Researcher: The target is an MTH1187 family thiamine-binding protein from the TACK group, possibly just one domain of it. Its site combines strands, neighbouring loops and helices. The binder is a nanobody, numbered sequentially along its chain.

Target: MTVVADLSIMPVGEGTSLSKYVKRAVEELKRFGLKVDVGAMSTSVEAETTEEIFKAFEKAKEALFEMGAKRVYMVIKIDERRDKPISIESKKSAVLK

Starting binder: EVQLVESGGGLVQPGGSLRLSCAASGRIGIIENMGWYRQAPGKGRELVAGIPVPGDVTGYADSVKGRFTISRDNAKNTLYLQMNSLRPEDTAVYYCAFLIDLLTDDELVSYDYWGQGTLVTVSS

Predicted complex (target, then binder):
């Protein structure tokens, strides 16, 4: 039932520190009401639908343009399961055991 | 079982150069993103440079742009950071991080792995 997605997002070219852009993107994801886990090279989110994922990631992208980015690069991976529940935590547990 | 090992750190004078390497070993799935972080004494870790796959897009912290170059060797699963025109403020432990896709226990996972760090000291 739950969707888990990963977002890697960065501005390309000029700009302020990469960490400021990533922080802003995370803030937008949290404002959208998604459970968020910030990793080193991507941010993971949980949602009920892929529509929520696309809306949230669109807002994160637009926030980077508002900060002054002229080109934004995104890599999005989505895992939707309708056969059993998934979560960020269940996926982490599968790797760490 | 993925292990990342950094190398190439050391003591260098201001204006000098170093090349850091980070090699991945073990059961490596699909590498999706790679980057370098650094942590100066008394400070938190900061992202220095990133190079997502396919490697034609790079991002840099403002403090290193124009001086540092991130690159990768896909055949060796190795990440590099060429550091030129080094300054005392570049002194830090440098860590590599890889985002790797794995299939394990019926889960499709994107997971960040970290190296143990390599020290770079820039002083006269």
């Amino acid at each position: 039932m739950t969707v888990v997605a990963d977002l890697s997002i960065m501005p390309v070219g000029e700009g302020t520190s990469l960490s400021k852009y990533v922080k802003r993107a995370v803030e937008e994801l949290k404002r959208f009401g998604l459970k968020v886990d910030v990793g080193a090279m991507s941010t993971s989110v949980e949602a009920e639908t892929t529509e929520e994922i696309f809306k949230a990631f669109e807002k994160a992208k637009e926030a980077l343009f508002e900060m002054g980015a002229k080109r934004v690069y995104m890599v999005i991976k989505i895992d939707e399961r309708r056969d059993k529940p998934i979560s960020i935590e269940s996926k982490k547990s599968a790797v760490l055991k | 079982e993925v292990q990342l090992v950094e190398s190439g750190g050391g003591l260098v004078q201001p204006g000098g150069s170093l090349r850091l390497s980070c090699a991945a070993s073990g059961r490596i799935g699909i590498i999706e993103n790679m980057g370098w972080y650094r942590q100066a004494p008394g400070k938190g870790r900061e992202l220095v440079a990133g190079i997502p796959v396919p490697g034609d897009v790079t991002g840099y912290a403002d403090s290193v742009k124009g001086r540092f170059t991130i690159s990768r060797d896909n055949a060796k699963n190795t990440l590099y950071l060429q550091m030129n025109s080094l300054r005392p403020e570049d002194t830090a432990v440098y860590y590599c991080a890889f985002l790797i896709d794995l299939l394990t226990d019926d889960e499709l996972v994107s997971y960040d792995y970290w190296g143990q760090g390599t020290l770079v000291t820039v002083s006269s």

Modeller: All structures and outcomes here are computed, with designs judged at their predicted interface rather than measured. Each step edits the best binder so far, called the reference.

Researcher: Is G59F, in CDR2, something I'd regret ordering for binding?

Modeller: Probably; predicted binding gets worse. Glycine only grazes target M10 and L18, while phenylalanine rests against both. However, binder D105 loses its salt bridge to target K97, so the ring may shift the wider fit.

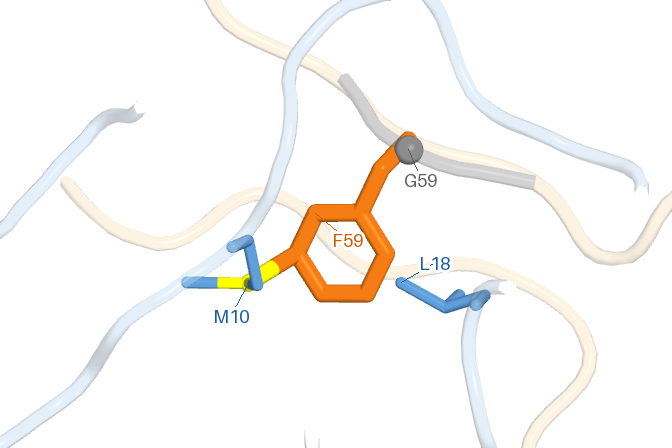
G59F beside target M10 and L18, with the old side chain gray, the new one orange and target residues blue. Dashes in these pictures mark polar contacts in a single prediction; the description keeps to bonds found in a majority of the models.

Researcher: Is S110K, in CDR3, expected to increase affinity?

Modeller: No; a large decrease is expected. Serine hydrogen-bonds to target D6 and K77, whereas the lysine variant has no reliable bound arrangement. A long, positive side chain may be crowded here and repelled by K77.

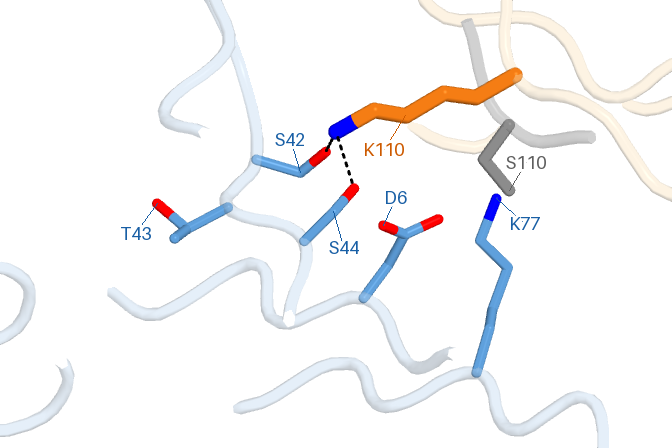
S110K with target D6, S42 and K77.

Researcher: How would binding shift with P52M in CDR2?

Modeller: It would probably strengthen, so this becomes the reference. Proline touches target M10 and Y73; methionine keeps both and reaches S8 and V75. Its flexible, nonpolar chain seems to cover this strand surface better. Binder E32 also gains a salt bridge to target K77.

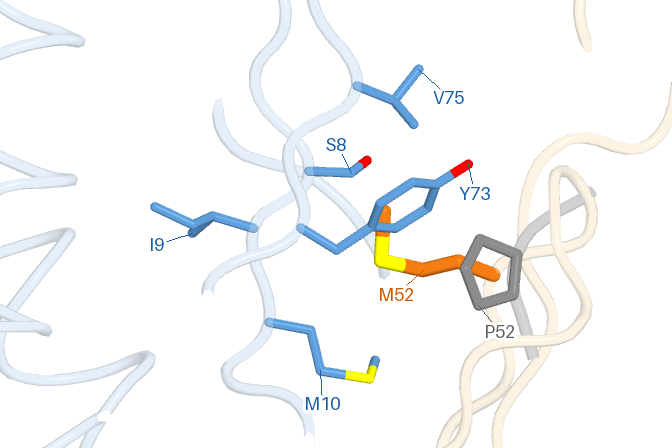
P52M with target S8, M10, Y73 and V75.

Researcher: True or false: Y113H, in CDR3, would favor binding over the reference.

Modeller: False; predicted binding is about the same, and the reference stays. Tyrosine only brushes target V95, and histidine makes no lasting target contact, so there seems little direct interaction to lose.

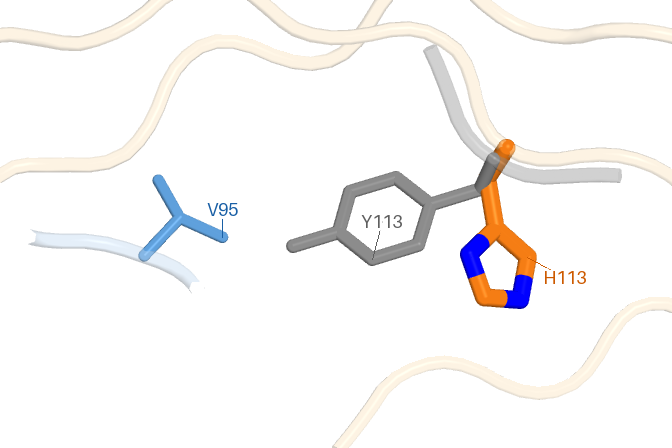
Y113H near target V95.

Researcher: State how P54A, in CDR2, alters the interaction.

Modeller: The predicted interaction is enhanced, and the edit is kept. Proline's backbone hydrogen-bonds to target Y73. Alanine sits only lightly against Y73 and target V75, and binder G55 takes over the bond. Removing the rigid ring may let the loop settle better.

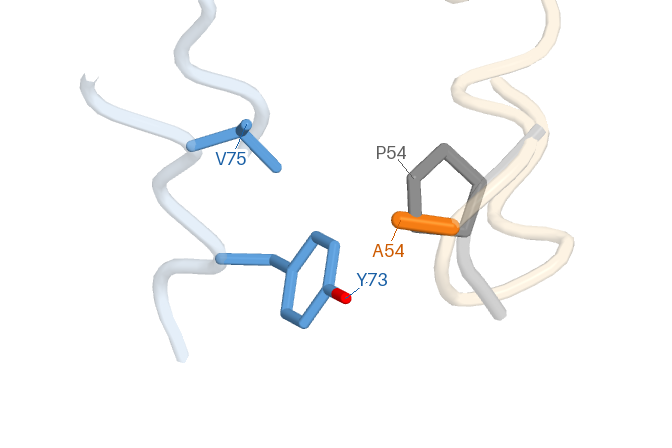
P54A with target Y73 and V75.

Researcher: Would I regret ordering G35D, in CDR1?

Modeller: Probably; predicted binding gets far worse. Glycine lies just within reach of target M41, and with aspartate no convincing complex emerges. There may be no room for a charged group beside that nonpolar side chain.

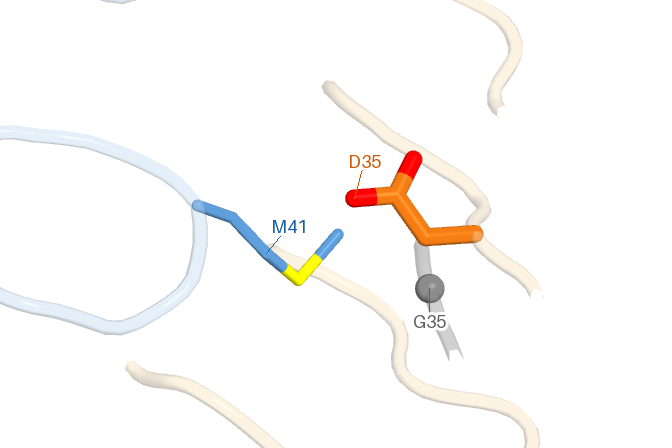
G35D near target M41.

Researcher: Is Y113N, in CDR3, expected to raise affinity?

Modeller: No; a large drop is expected. The binder's placement becomes uncertain, which losing tyrosine's faint contact with target V95 doesn't explain. Since histidine is tolerated, a ring here may support the binder's own loop.

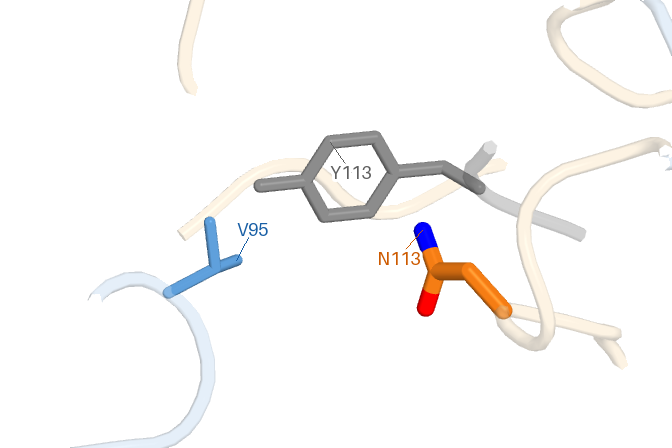
Y113N laid onto the reference pose, near target V95.

Researcher: How would binding shift with G59W in CDR2?

Modeller: It would likely weaken. Tryptophan, like phenylalanine, presses against target M10 and L18, which glycine hardly meets. But binder L47 loses contact with L18, and binder Y60 loses its backbone hydrogen bond to it. Large rings here seem to cost more than they add.

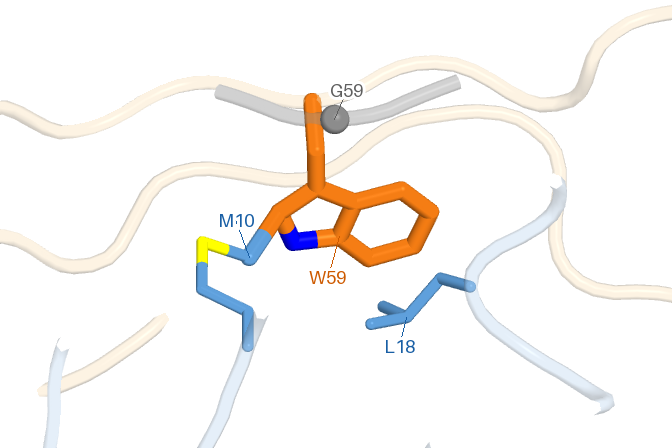
G59W with target M10 and L18.

Researcher: True or false: L99H, in CDR3, would favor binding.

Modeller: False; it is predicted to disfavor binding. Histidine keeps leucine's contacts with target M41 and S42 and adds hydrogen bonds to target D6 and S42. Yet binder A97 loses contact with M41, and binder D112 its bond to the M41 backbone. The polar ring may unsettle its neighbours.

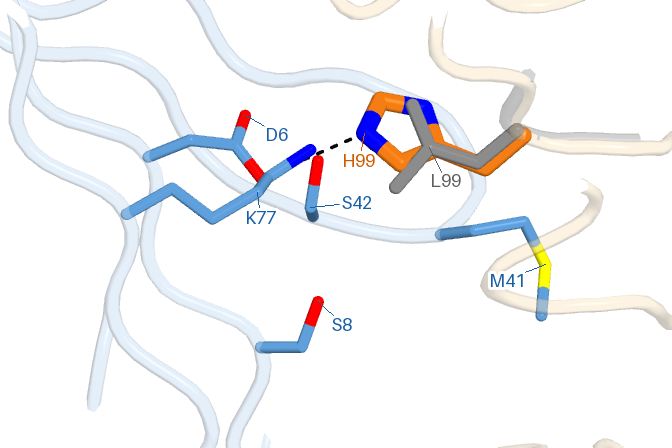
L99H with target D6, M41 and S42.

Researcher: State how A97E, in CDR3, alters the interaction.

Modeller: The predicted interaction is diminished. Alanine sits against target M41, while glutamate meets target A40 instead, and binder L99 also loses M41. A longer, charged side chain seems ill suited to this nonpolar spot.

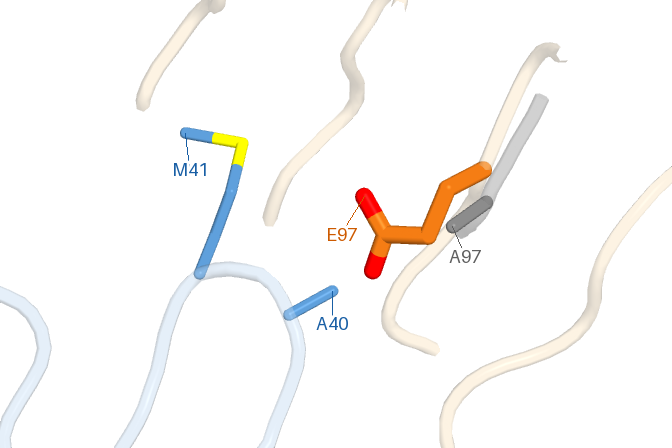
A97E with target A40 and M41.

Researcher: Is L99F, in CDR3, an order I'd regret?

Modeller: Probably; predicted binding is much worse. Phenylalanine retains the contacts with target M41 and S42 and reaches target D6, but binder T104 and D105 lose target A94. A bulky ring against an acidic group may push the loop out of place.

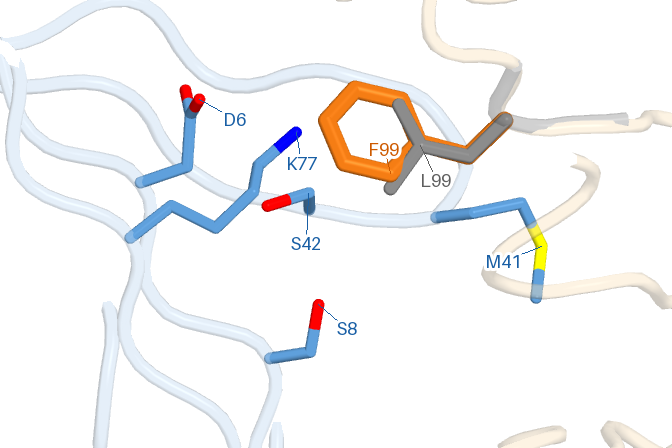
L99F with target D6, M41 and S42.

Researcher: Is L99S expected to increase affinity?

Modeller: No; a steep decrease is expected. Serine scarcely reaches target M41 and S42, where leucine rests, and binder A97 loses M41 too. With both rings and a small residue faring worse, leucine's size and shape appear to matter.

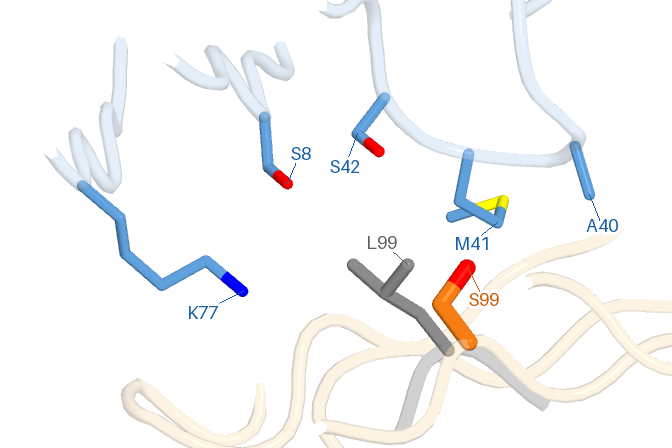
L99S with target M41 and S42.

Researcher: How would binding shift with A97H in CDR3?

Modeller: It would likely weaken greatly. Histidine keeps alanine's contact with target M41 and adds target A40, but binder V57 and Y60 lose their hold on target M10 and L18, respectively. As with glutamate, extra bulk may disturb how the binder sits.

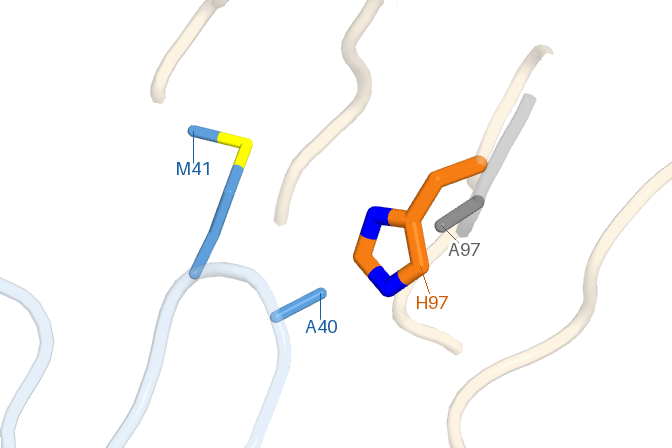
A97H with target A40 and M41.

Researcher: True or false: D112N, in CDR3, would favor binding.

Modeller: True, in the prediction, and it joins the reference. Both residues lie against target G39 and A40 and hydrogen-bond to the target's M41 backbone. Asparagine trades a bond to the A40 backbone for one to target S42. A neutral amide, able to donate and accept, may suit this uncharged loop better.

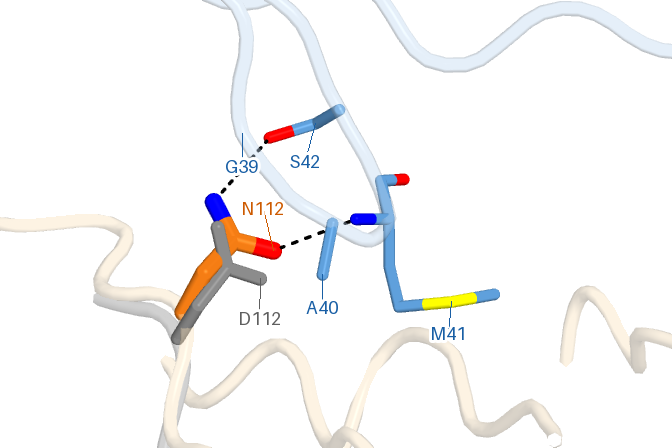
D112N with target G39, A40, M41 and S42.

Researcher: State how N33V, in CDR1, alters the interaction.

Modeller: Predicted binding is essentially unaltered, so the reference stands. Valine still touches target M41 but gives up asparagine's hydrogen bonds to that residue's backbone and to target S8. New contacts, from binder Y37 to M41 and binder L47 to target V22, may compensate.

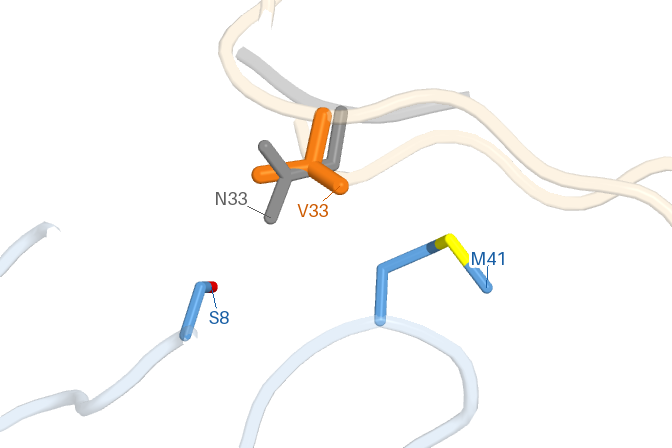
N33V with target S8 and M41.

Researcher: Would I regret ordering L108I, in CDR3?

Modeller: No, it improves predicted binding and is carried forward. Both residues hydrogen-bond through their backbone to target K91, and a few contacts elsewhere are lost, so the contacts don't explain the gain.

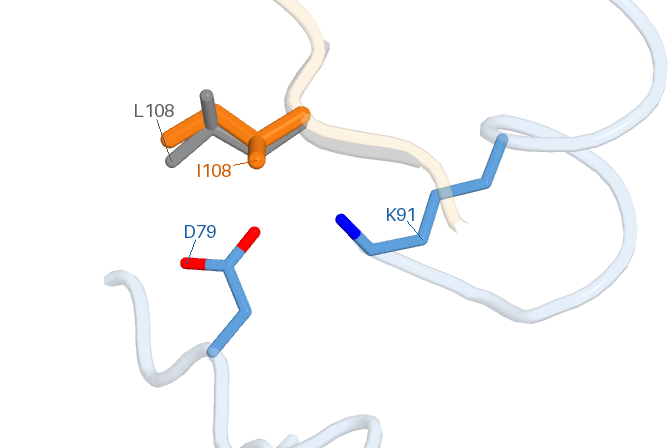
L108I with target D79 and K91.

Researcher: Is G55S, in CDR2, expected to increase affinity?

Modeller: No; no real change is expected, and it isn't kept. Glycine's backbone hydrogen-bonds to target Y73, while serine bonds to that residue and leans against it. This looks like an even exchange.

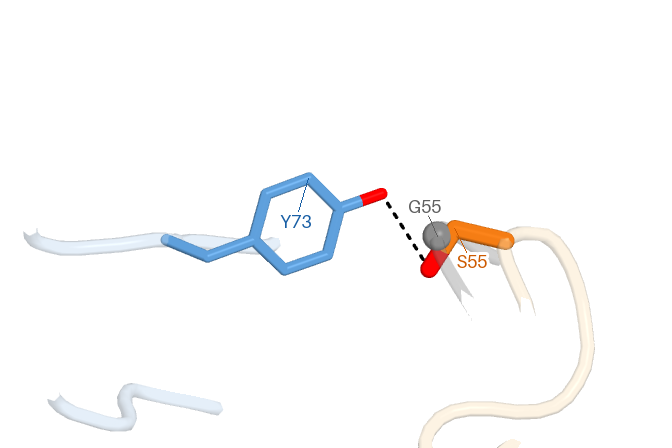
G55S beside target Y73.

Researcher: Which design comes out best?

Modeller: P52M+P54A+D112N+L108I, which is predicted to bind far better than the start, with a confidently modelled interface.

Final binder: EVQLVESGGGLVQPGGSLRLSCAASGRIGIIENMGWYRQAPGKGRELVAGIMVAGDVTGYADSVKGRFTISRDNAKNTLYLQMNSLRPEDTAVYYCAFLIDLLTDDEIVSYNYWGQGTLVTVSS

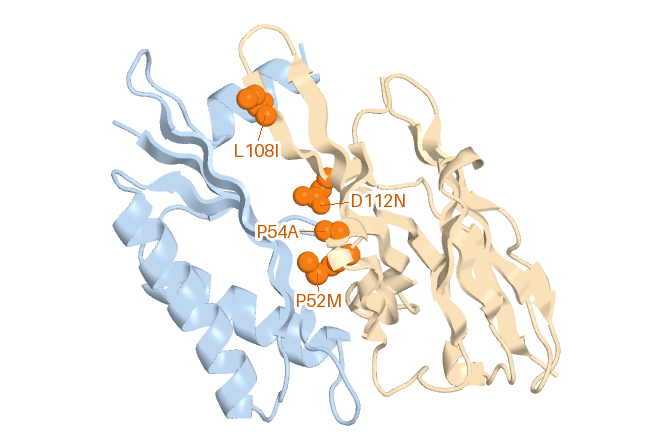
The final complex, with the target pale blue, the binder pale orange and the side chains that differ from the start as orange spheres.

Researcher: What does this target want from a binder?

Modeller: The predictions favor a close fit around target A40, M41 and S42, with small alanine at binder 97, leucine at 99 and neutral asparagine at 112. Binder Y37 and W114 flank A40, and position 33 accepts asparagine or valine. Over the target's M10, Y73 and V75, they favor flexible, nonpolar methionine at binder 52, with alanine at 54 and glycine or serine at 55.

In the modelled interface, binder E32, D101, D106 and E107 pair with the target's lysines and arginine, and small, polar S110 bonds to target K77. Binder L102, V109 and Y111 cover target V95, with isoleucine preferred at binder 108.

On the binder, the predictions argue against large rings at 59, bulk at 97, rings or serine at 99, aspartate at 35, lysine at 110 and asparagine in place of the ring at 113. Added contacts can still lower predicted binding when the surrounding fit suffers.